Mutating an antibody Fv against a DUF1272 domain-containing protein

The target is a DUF1272 domain-containing protein, and the binder is an antibody Fv with a heavy chain (HC) and a light chain (LC). Every structure and outcome here is a computed prediction, untested by experiment.

Target sequence: MLQLRPNCECCNRDLPNESLDARICTFECTFCSDCAESKLNNTCPNCRGELVRRPRRPAAALARNPASTERVFNPAGCTPA

Starting design: VH: DVQLQESGPSLVKPSQTLSLTCSVTGDSVTSDAWSWIRKFPGNRLEYMGYVDYEGNTYYNPSLKSRISITRDTSKNQYYLDLNSVTTEDTATYYCANGRLEYWGQGTLVTVSA VL: DIVLTQSPATLSVTPGNSVSLSCRASQSVSKRLHWYQQKSHESPRLLIKFVILLESGIPSRFSGSGSGTDFTLSINSVETEDFGMYFCQQNNSSPATFGGGTKLEIK

Structure prediction before any mutation:
């Protein structure tokens, strides 16, 4: 199931399920829209694949399968690949 | 191609500050984050910390009272200062970029009286 | 800190045979597990990131698998240039940590 990580890996901004600002790659590395656009040129620095808008989990599914609480904060990797 | 080269003393006395330089070529020091890693005798690797492209730092909590990482954009270099060293700080020190993709050759620093 | 335990400590192999190297994490690191090779008198070389992604220039005989806490680096048909140290590394939790290494040596 898609992992809903709680924050931007670059700036640590919170990205709850309801946020429209979360961007992800195929490995679910998670960035806010500002970092994805301004720091990463919409390309994941880890896998070099695209960053796309993260879909929000419907409320019923979220209740049974809550978002991840594991924060990854790695500004060291926040430059274009 | 990005290249990294460590330089500094190979011998440091206990209680002194270990100071190393990493020279970066093929890229600007402001275009990436830069890390220090060390390898102890016996092949144990320890991530020490980084300075990011904005100049913000992260230090491994095991070292945070003793470690400083800085950079000089005009010389295209970044630095490690490790204060109050003991013989347990004897290791090969590596510089690397933030994603640990490019590593220097390493420099052995021995701490002894 | 997340402890990465690599086994075996030393692995002796005849060139042409295949081997698997183990890395076990003390807690889940999700997919944020990476593999490095270090030959004598050289710096570490990134082989695989995110469990399965081969870096450019790495031969296809290298592959990775696993998730969570249990990870494997596989080398099909070991060649003489493959001998050296192999380290796993996680960056899921700060600080990033490395395994103790597996020495791959000629039998």
């Amino acid at each position: 199931m898609l992992q809903l990580r709680p924050n931007c890996e670059c700036c640590n901004r919170d990205l709850p399920n309801e946020s429209l600002d979360a961007r992800i790659c195929t490995f679910e590395c998670t960035f806010c829209s500002d970092c994805a656009e301004s720091k990463l040129n919409n390309t994941c620095p880890n896998c070099r694949g695209e960053l796309v808008r993260r879909p929000r989990r419907p409320a019923a599914a979220l209740a049974r399968n809550p978002a991840s609480t594991e924060r990854v904060f790695n500004p060291a990797g926040c430059t274009p690949a | 191609d990005v290249q990294l080269q460590e330089s500094g003393p190979s011998l440091v006395k206990p209680s002194q500050t270990l100071s190393l330089t990493c020279s970066v070529t093929g890229d600007s020091v402001t275009s990436d984050a830069w890390s220090w890693i060390r390898k102890f005798p016996g092949n144990r690797l320890e991530y020490m910390g980084y300075v990011d492209y904005e100049g913000n730092t992260y230090y491994n909590p095991s070292l945070k009272s003793r470690i400083s990482i800085t950079r000089d954009t005009s010389k295209n270099q970044y630095y490690l200062d490790l204060n109050s060293v003991t013989t347990e700080d004897t290791a090969t020190y590596y510089c690397a970029n933030g994603r640990l993709e490019y590593w220097g050759q390493g420099t052995l620093v021995t701490v002894s009286a | 800190d997340i402890v990465l335990t690599q086994s075996p400590a030393t692995l002796s192999v005849t060139p042409g045979n295949s081997v698997s190297l183990s890395c076990r994490a003390s807690q889940s690191v999700s997919k944020r597990l990476h593999w490095y090779q270090q030959k004598s008198h050289e710096s570490p070389r990134l082989l695989i990131k995110f469990v399965i992604l081969l870096e450019s220039g790495i031969p296809s005989r290298f592959s990775g698998s696993g998730s969570g806490t249990d990870f494997t680096l596989s080398i099909n048909s070991v060649e003489t240039e493959d001998f050296g140290m192999y380290f796993c590394q996680q960056n899921n939790s700060s600080p990033a940590t490395f395994g103790g290494g597996t020495k791959l040596e000629i039998k």

Numbering runs sequentially along each chain, not by an antibody scheme. Binder residues are marked HC or LC; unmarked residues belong to the target.

In the starting design, HC Ala33 and HC Tyr50 rest on a short target helix around Ala76, HC Arg99 hydrogen-bonds to the target's tail, and HC Glu54 forms a salt bridge with Lys39. The light chain's second binding loop covers Phe27, Cys29, Asn46 and Cys47, while LC Arg32 pairs with Glu9.

1. HC Asp32 hydrogen-bonds to Thr79, and HC Tyr53 lies against Thr79 and Lys39, hydrogen-bonding to the lysine. Is HC D32N/Y53Q likely to gain or lose affinity? Prediction: likely to gain, and this design becomes the running best. Both new side chains touch Thr79, and HC Asn32 keeps the hydrogen bond. Elsewhere, LC Ser30 gains a hydrogen bond to Arg5 and LC Phe50 leaves Phe27. Neutral amides may fit well around Thr79, though neither mutation can be credited alone.

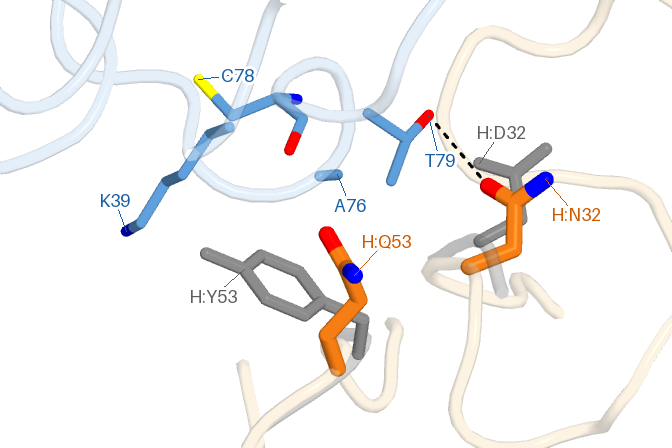
HC D32N/Y53Q, with old side chains in gray, new ones in orange, and target Lys39, Ala76, Cys78 and Thr79 in blue. Each close-up shows one of several predicted models, with close polar atoms joined by dashes; the text counts only contacts that most of the models share.

2. LC Ser30 hydrogen-bonds to Arg5, and LC Ile52 rests on Phe27. Does LC S30Y/I52L make the binder stickier? Prediction: no, less sticky, so the running best stands. The tyrosine meets Gln3 and Glu70 instead of Arg5, while the leucine stays on Phe27. LC Phe50 regains Phe27 and LC Ser93 hydrogen-bonds to Glu70, but these additions may not repay the lost bond to Arg5.

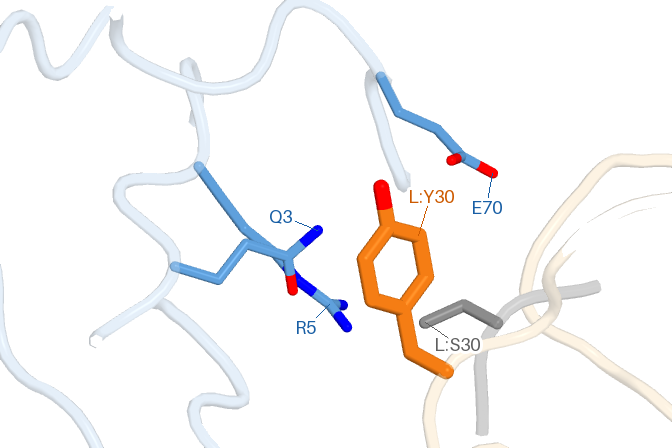
LC S30Y with target Gln3, Arg5 and Glu70.

3. LC Leu53 sits against Phe27 and Cys47. How would LC L53W change the interaction? Prediction: it would weaken it, and the leucine stays. Tryptophan keeps both partners and adds Asn46, but LC Phe50 loses Cys29, LC Ile52 loses Phe27, and LC Asn92 loses its hydrogen bond to Glu70. The larger ring probably disturbs how the light chain sits.

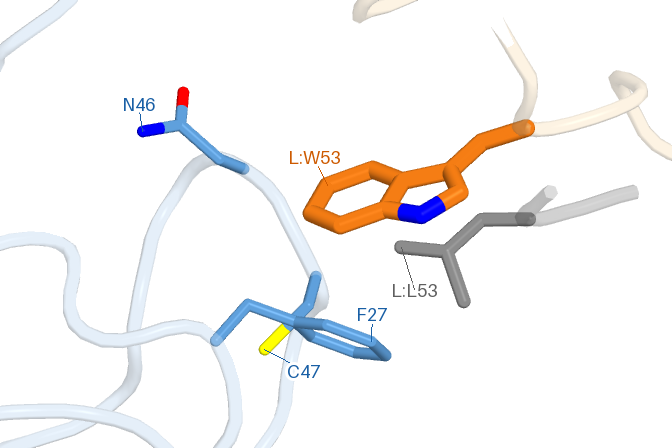
LC L53W with target Phe27, Asn46 and Cys47.

4. HC Gln53 touches Thr79, and LC Phe50 touches Cys29 and Asn46. Is affinity likely to rise or fall with HC Q53D/LC F50Q? Prediction: likely to rise, and both mutations carry forward. HC Asp53 keeps Thr79 and forms a salt bridge with Lys39, while LC Gln50 lies against Phe27 and Asn46. Another carboxylate beside the positive lysine is a plausible reason, although the glutamine may also contribute.

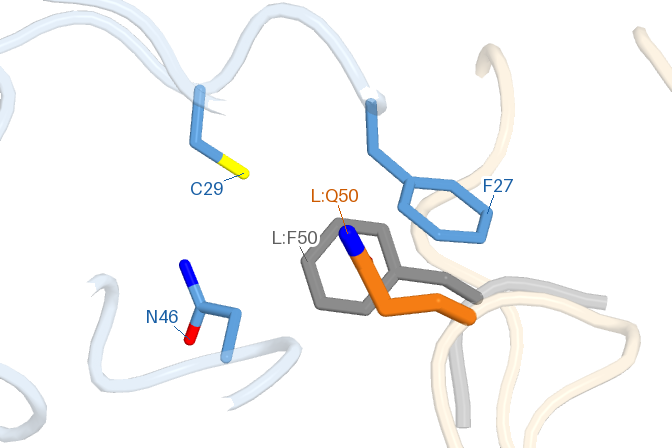
LC F50Q with target Phe27, Cys29 and Asn46.

5. In the running best, LC Asn92 hydrogen-bonds to Glu70. Does LC N92E make the binder stickier? Prediction: yes, stickier, giving a new running best. The glutamate forms a salt bridge with Arg5. It also sits near the negative Glu70, so attraction to the arginine appears to outweigh that repulsion.

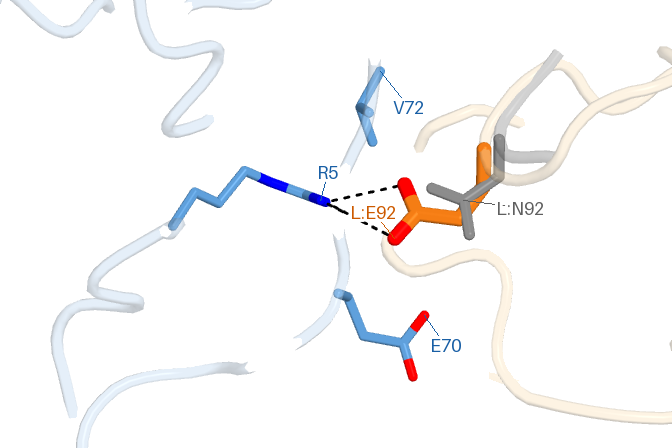
LC N92E with target Arg5, Glu70 and Val72.

6. HC Ser31 only grazes Thr79, whereas LC Arg32 forms a salt bridge with Glu9 and leans on Val72. How would HC S31L/LC R32W change the interaction? Prediction: it would weaken it greatly, and neither mutation is kept. The binder cannot be placed reliably, so its new contacts are unknown. Trading a charge pair for a bulky neutral ring is the likelier cause, but the leucine may share the blame.

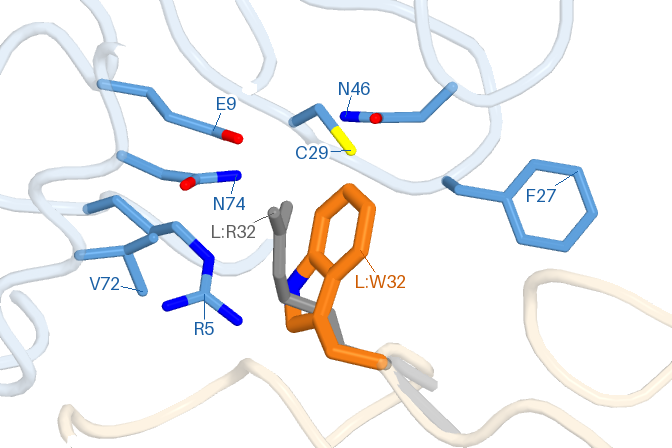
LC R32W laid onto the earlier design's pose, with target residues including Arg5, Glu9 and Val72.

7. HC Asp52 rests against Pro75. Is HC D52K likely to gain or lose affinity? Prediction: likely to lose a great deal, so the aspartate stays. No dependable binding arrangement emerges. A long, positive side chain may fit poorly against the helix, or may upset the neighboring acidic residues that hold Lys39.

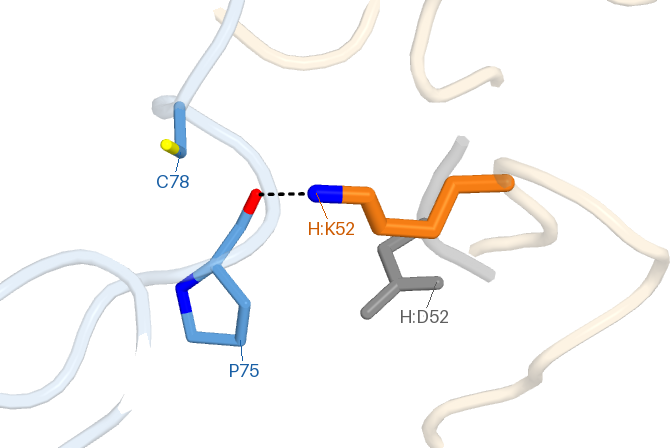
HC D52K with target Pro75 and Cys78.

8. HC Asp53 pairs with Lys39 and touches Thr79. Does HC D53E make the binder stickier? Prediction: no, less sticky, and the running best is unchanged. Glutamate loses the salt bridge and only brushes Cys78 and Thr79. Since the charge is the same, the extra methylene probably carries the carboxylate out of position.

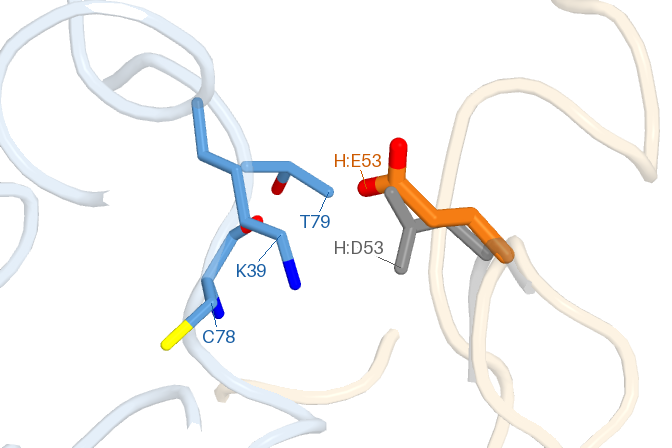
HC D53E with target Lys39, Cys78 and Thr79.

9. LC Gln50 contacts Phe27 and Asn46, and LC Glu92 pairs with Arg5 near Glu70. What would LC Q50W/E92F do to the interaction? Prediction: it would weaken it sharply, and the design is set aside. Tryptophan lies against Cys29 and Asn46, hydrogen-bonding to the latter, while phenylalanine meets Glu70 and Val72. These contacts apparently cannot replace the Arg5 salt bridge and the hold that LC Gln50 and LC Ile52 have on Phe27, all of which are lost.

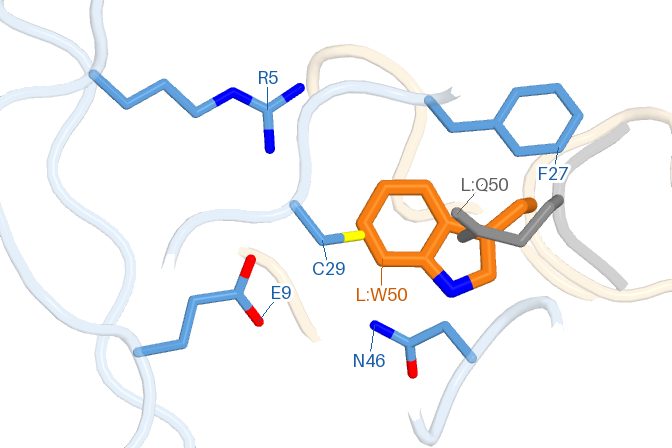
LC Q50W with target residues including Phe27, Cys29 and Asn46.

10. HC Ser31 skims Thr79. HC Arg99 lies against Pro45 and Gly77 and hydrogen-bonds to the Thr79 side chain and the backbone of Gly77, Thr79 and Pro80. Is HC S31I/R99F likely to gain or lose affinity? Prediction: likely to lose heavily, and both mutations are dropped. The modelled complex is too uncertain to read contacts from. A phenyl ring cannot supply arginine's hydrogen bonds, which is a likely cause, though this design does not separate the mutations.

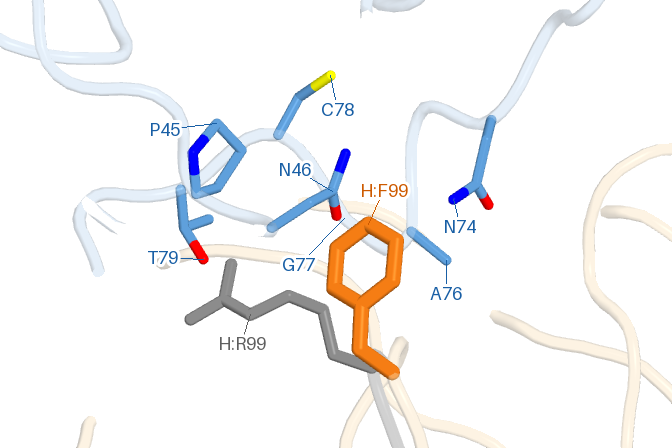
HC R99F laid onto the earlier design's pose, with target residues including Pro45, Gly77 and Thr79.

11. HC Arg99 touches Pro45 and holds the tail at Gly77, Thr79 and Pro80. Does HC R99E alone make the binder stickier? Prediction: no, far less sticky, so the arginine stays. No reliable placement results, and here the loss traces to one position. Arginine can donate hydrogen bonds to backbone carbonyls, whereas a carboxylate cannot and probably repels them.

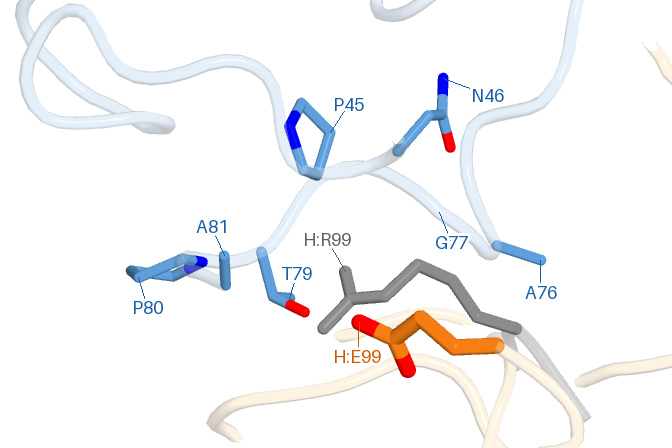
HC R99E laid onto the earlier design's pose, with target residues including Pro45, Gly77, Thr79 and Pro80.

12. HC Ser31 makes marginal contact with Thr79, as does LC Asn91 with Val72 and Asn74. How would HC S31G/LC N91D change the interaction? Prediction: it would strengthen it, and this design becomes the running best. The new residues touch the same partners just as lightly. Elsewhere, LC Lys49 settles against Asn46 and HC Asn32 loses its hydrogen bond to Thr79. These contacts do not clearly explain the gain.

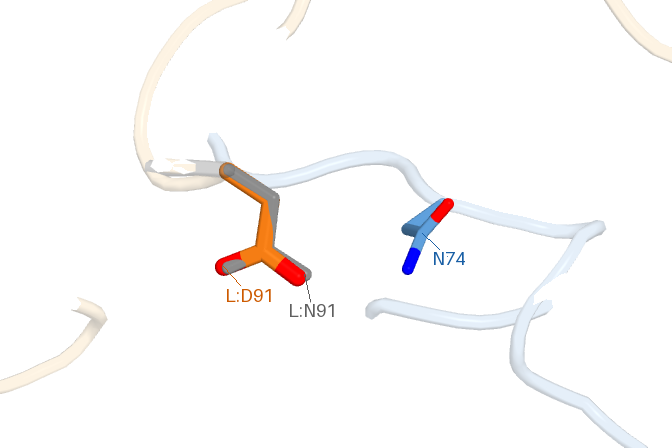
LC N91D with target Asn74.

13. LC Glu92 pairs with Arg5, while LC Ala96 has no consistent target partner. Is affinity likely to rise or fall with LC E92R/A96L? Prediction: likely to fall, so the running best stands. The arginine touches Val72 and hydrogen-bonds to the backbone of Arg71 and, through its own backbone, to that of Phe73; the leucine grazes Asn74. LC Ser28 and LC Ser30 gain hydrogen bonds, but HC Asp52 leaves Pro75, and LC Lys31 and LC Gln50 leave Phe27. Losing this packing and the Arg5 salt bridge may cost more than the new bonds return.

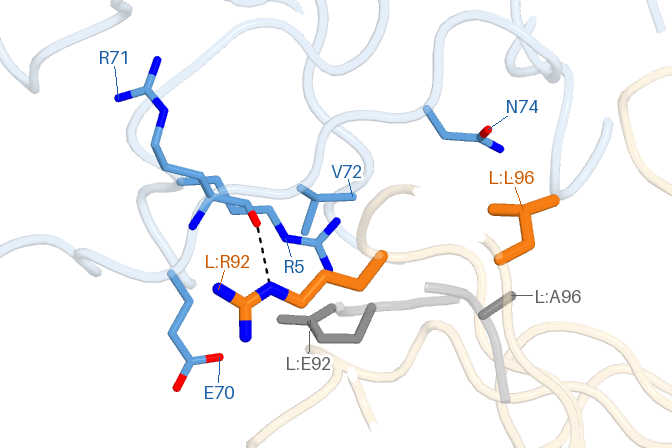
LC E92R/A96L with target Arg5, Glu70, Arg71, Val72 and Asn74.

14. HC Asp52 touches Pro75, and the framework residue LC Lys49 rests on Asn46 and hydrogen-bonds to its backbone. Does HC D52L/LC K49M make the binder stickier? Prediction: no, much less sticky, and neither mutation is kept. Leucine scarcely reaches Pro75, and methionine only skims Asn46. HC Asp53 and HC Glu54 both lose their salt bridges to Lys39, and HC Asp53 also leaves Thr79. The nonpolar replacements seem to loosen both chains' grip, in unknown shares.

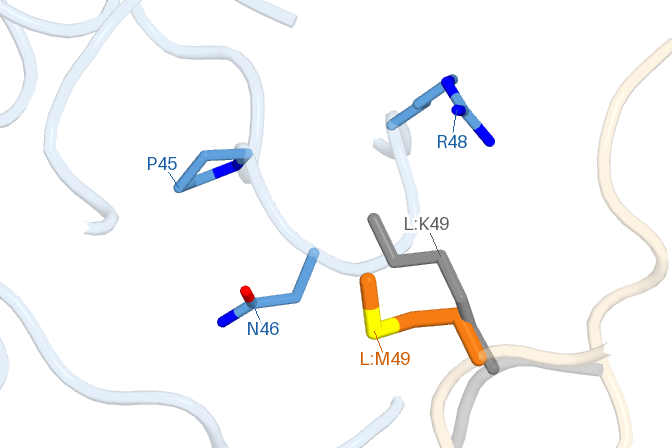
LC K49M with target Pro45, Asn46 and Arg48.

15. HC Asp53 engages Lys39 and Thr79, while LC Asp91 brushes Val72 and Asn74. How would HC D53E/LC D91E change the interaction? Prediction: it would weaken it greatly, so both aspartates stay. HC Glu53 loses the salt bridge and just reaches Cys78 and Thr79, and LC Glu91 lightly touches Asn46, Val72 and Asn74. HC D53E is unfavorable alone in design 8, and lengthening the LC side chain may add to the cost.

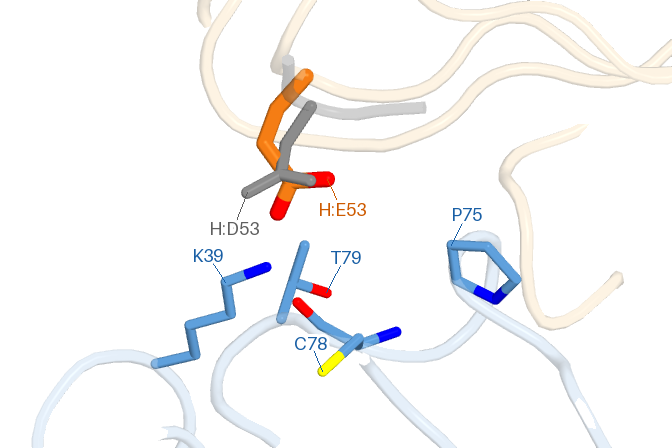
HC D53E with target Lys39, Pro75, Cys78 and Thr79.

16. HC Asp53 pairs with Lys39, and HC Arg99 hydrogen-bonds along the target's tail. Is HC D53S/R99G likely to gain or lose affinity? Prediction: likely to lose a great deal, and the running best is unchanged. The binder's position is too doubtful to assign contacts. Serine has no charge and glycine no side chain, so two polar anchors presumably vanish together.

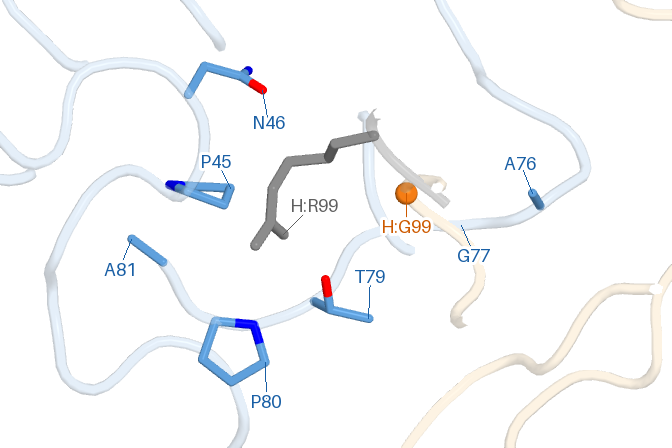
HC R99G with target residues including Pro45, Gly77, Thr79 and Pro80.

The best overall is design 12, which is predicted to bind far better than the starting design. It carries HC S31G/D32N/Y53D and LC F50Q/N91D/N92E.

Final design: VH: DVQLQESGPSLVKPSQTLSLTCSVTGDSVTGNAWSWIRKFPGNRLEYMGYVDDEGNTYYNPSLKSRISITRDTSKNQYYLDLNSVTTEDTATYYCANGRLEYWGQGTLVTVSA VL: DIVLTQSPATLSVTPGNSVSLSCRASQSVSKRLHWYQQKSHESPRLLIKQVILLESGIPSRFSGSGSGTDFTLSINSVETEDFGMYFCQQDESSPATFGGGTKLEIK

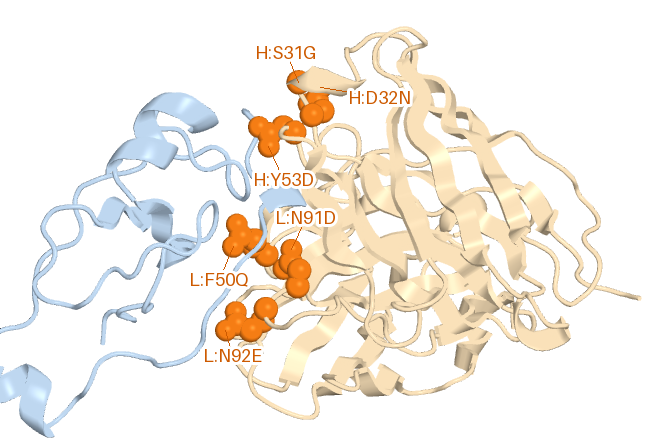
The whole final complex, with the target in pale blue, the binder in pale orange, and side chains that differ from the start as orange spheres.

The predictions favor a binder that meets this target with well-placed charges and hydrogen bonds. The clearest cases come from single mutations: arginine at HC 99 for the tail's backbone, aspartate at HC 52 beside Pro75, aspartate at HC 53 for Lys39, glutamate at LC 92 for Arg5, and leucine rather than tryptophan at LC 53 against Phe27 and Cys47.

Paired mutations suggest, less firmly, keeping LC Arg32 for Glu9, LC Lys49 for the Asn46 backbone, and LC Gln50 against Phe27 and Asn46. The final model also pairs HC Glu54 with Lys39 and LC Glu55 with Arg48, and rests HC Ala33 and HC Tyr50 on the short helix, though no mutation probes these positions.

The predictions disfavor reversing the anchoring charges, lengthening HC Asp53 to glutamate, and adding bulky aromatics to the light chain's contact loops. New contacts that come at the price of an established salt bridge tend to leave predicted binding weaker.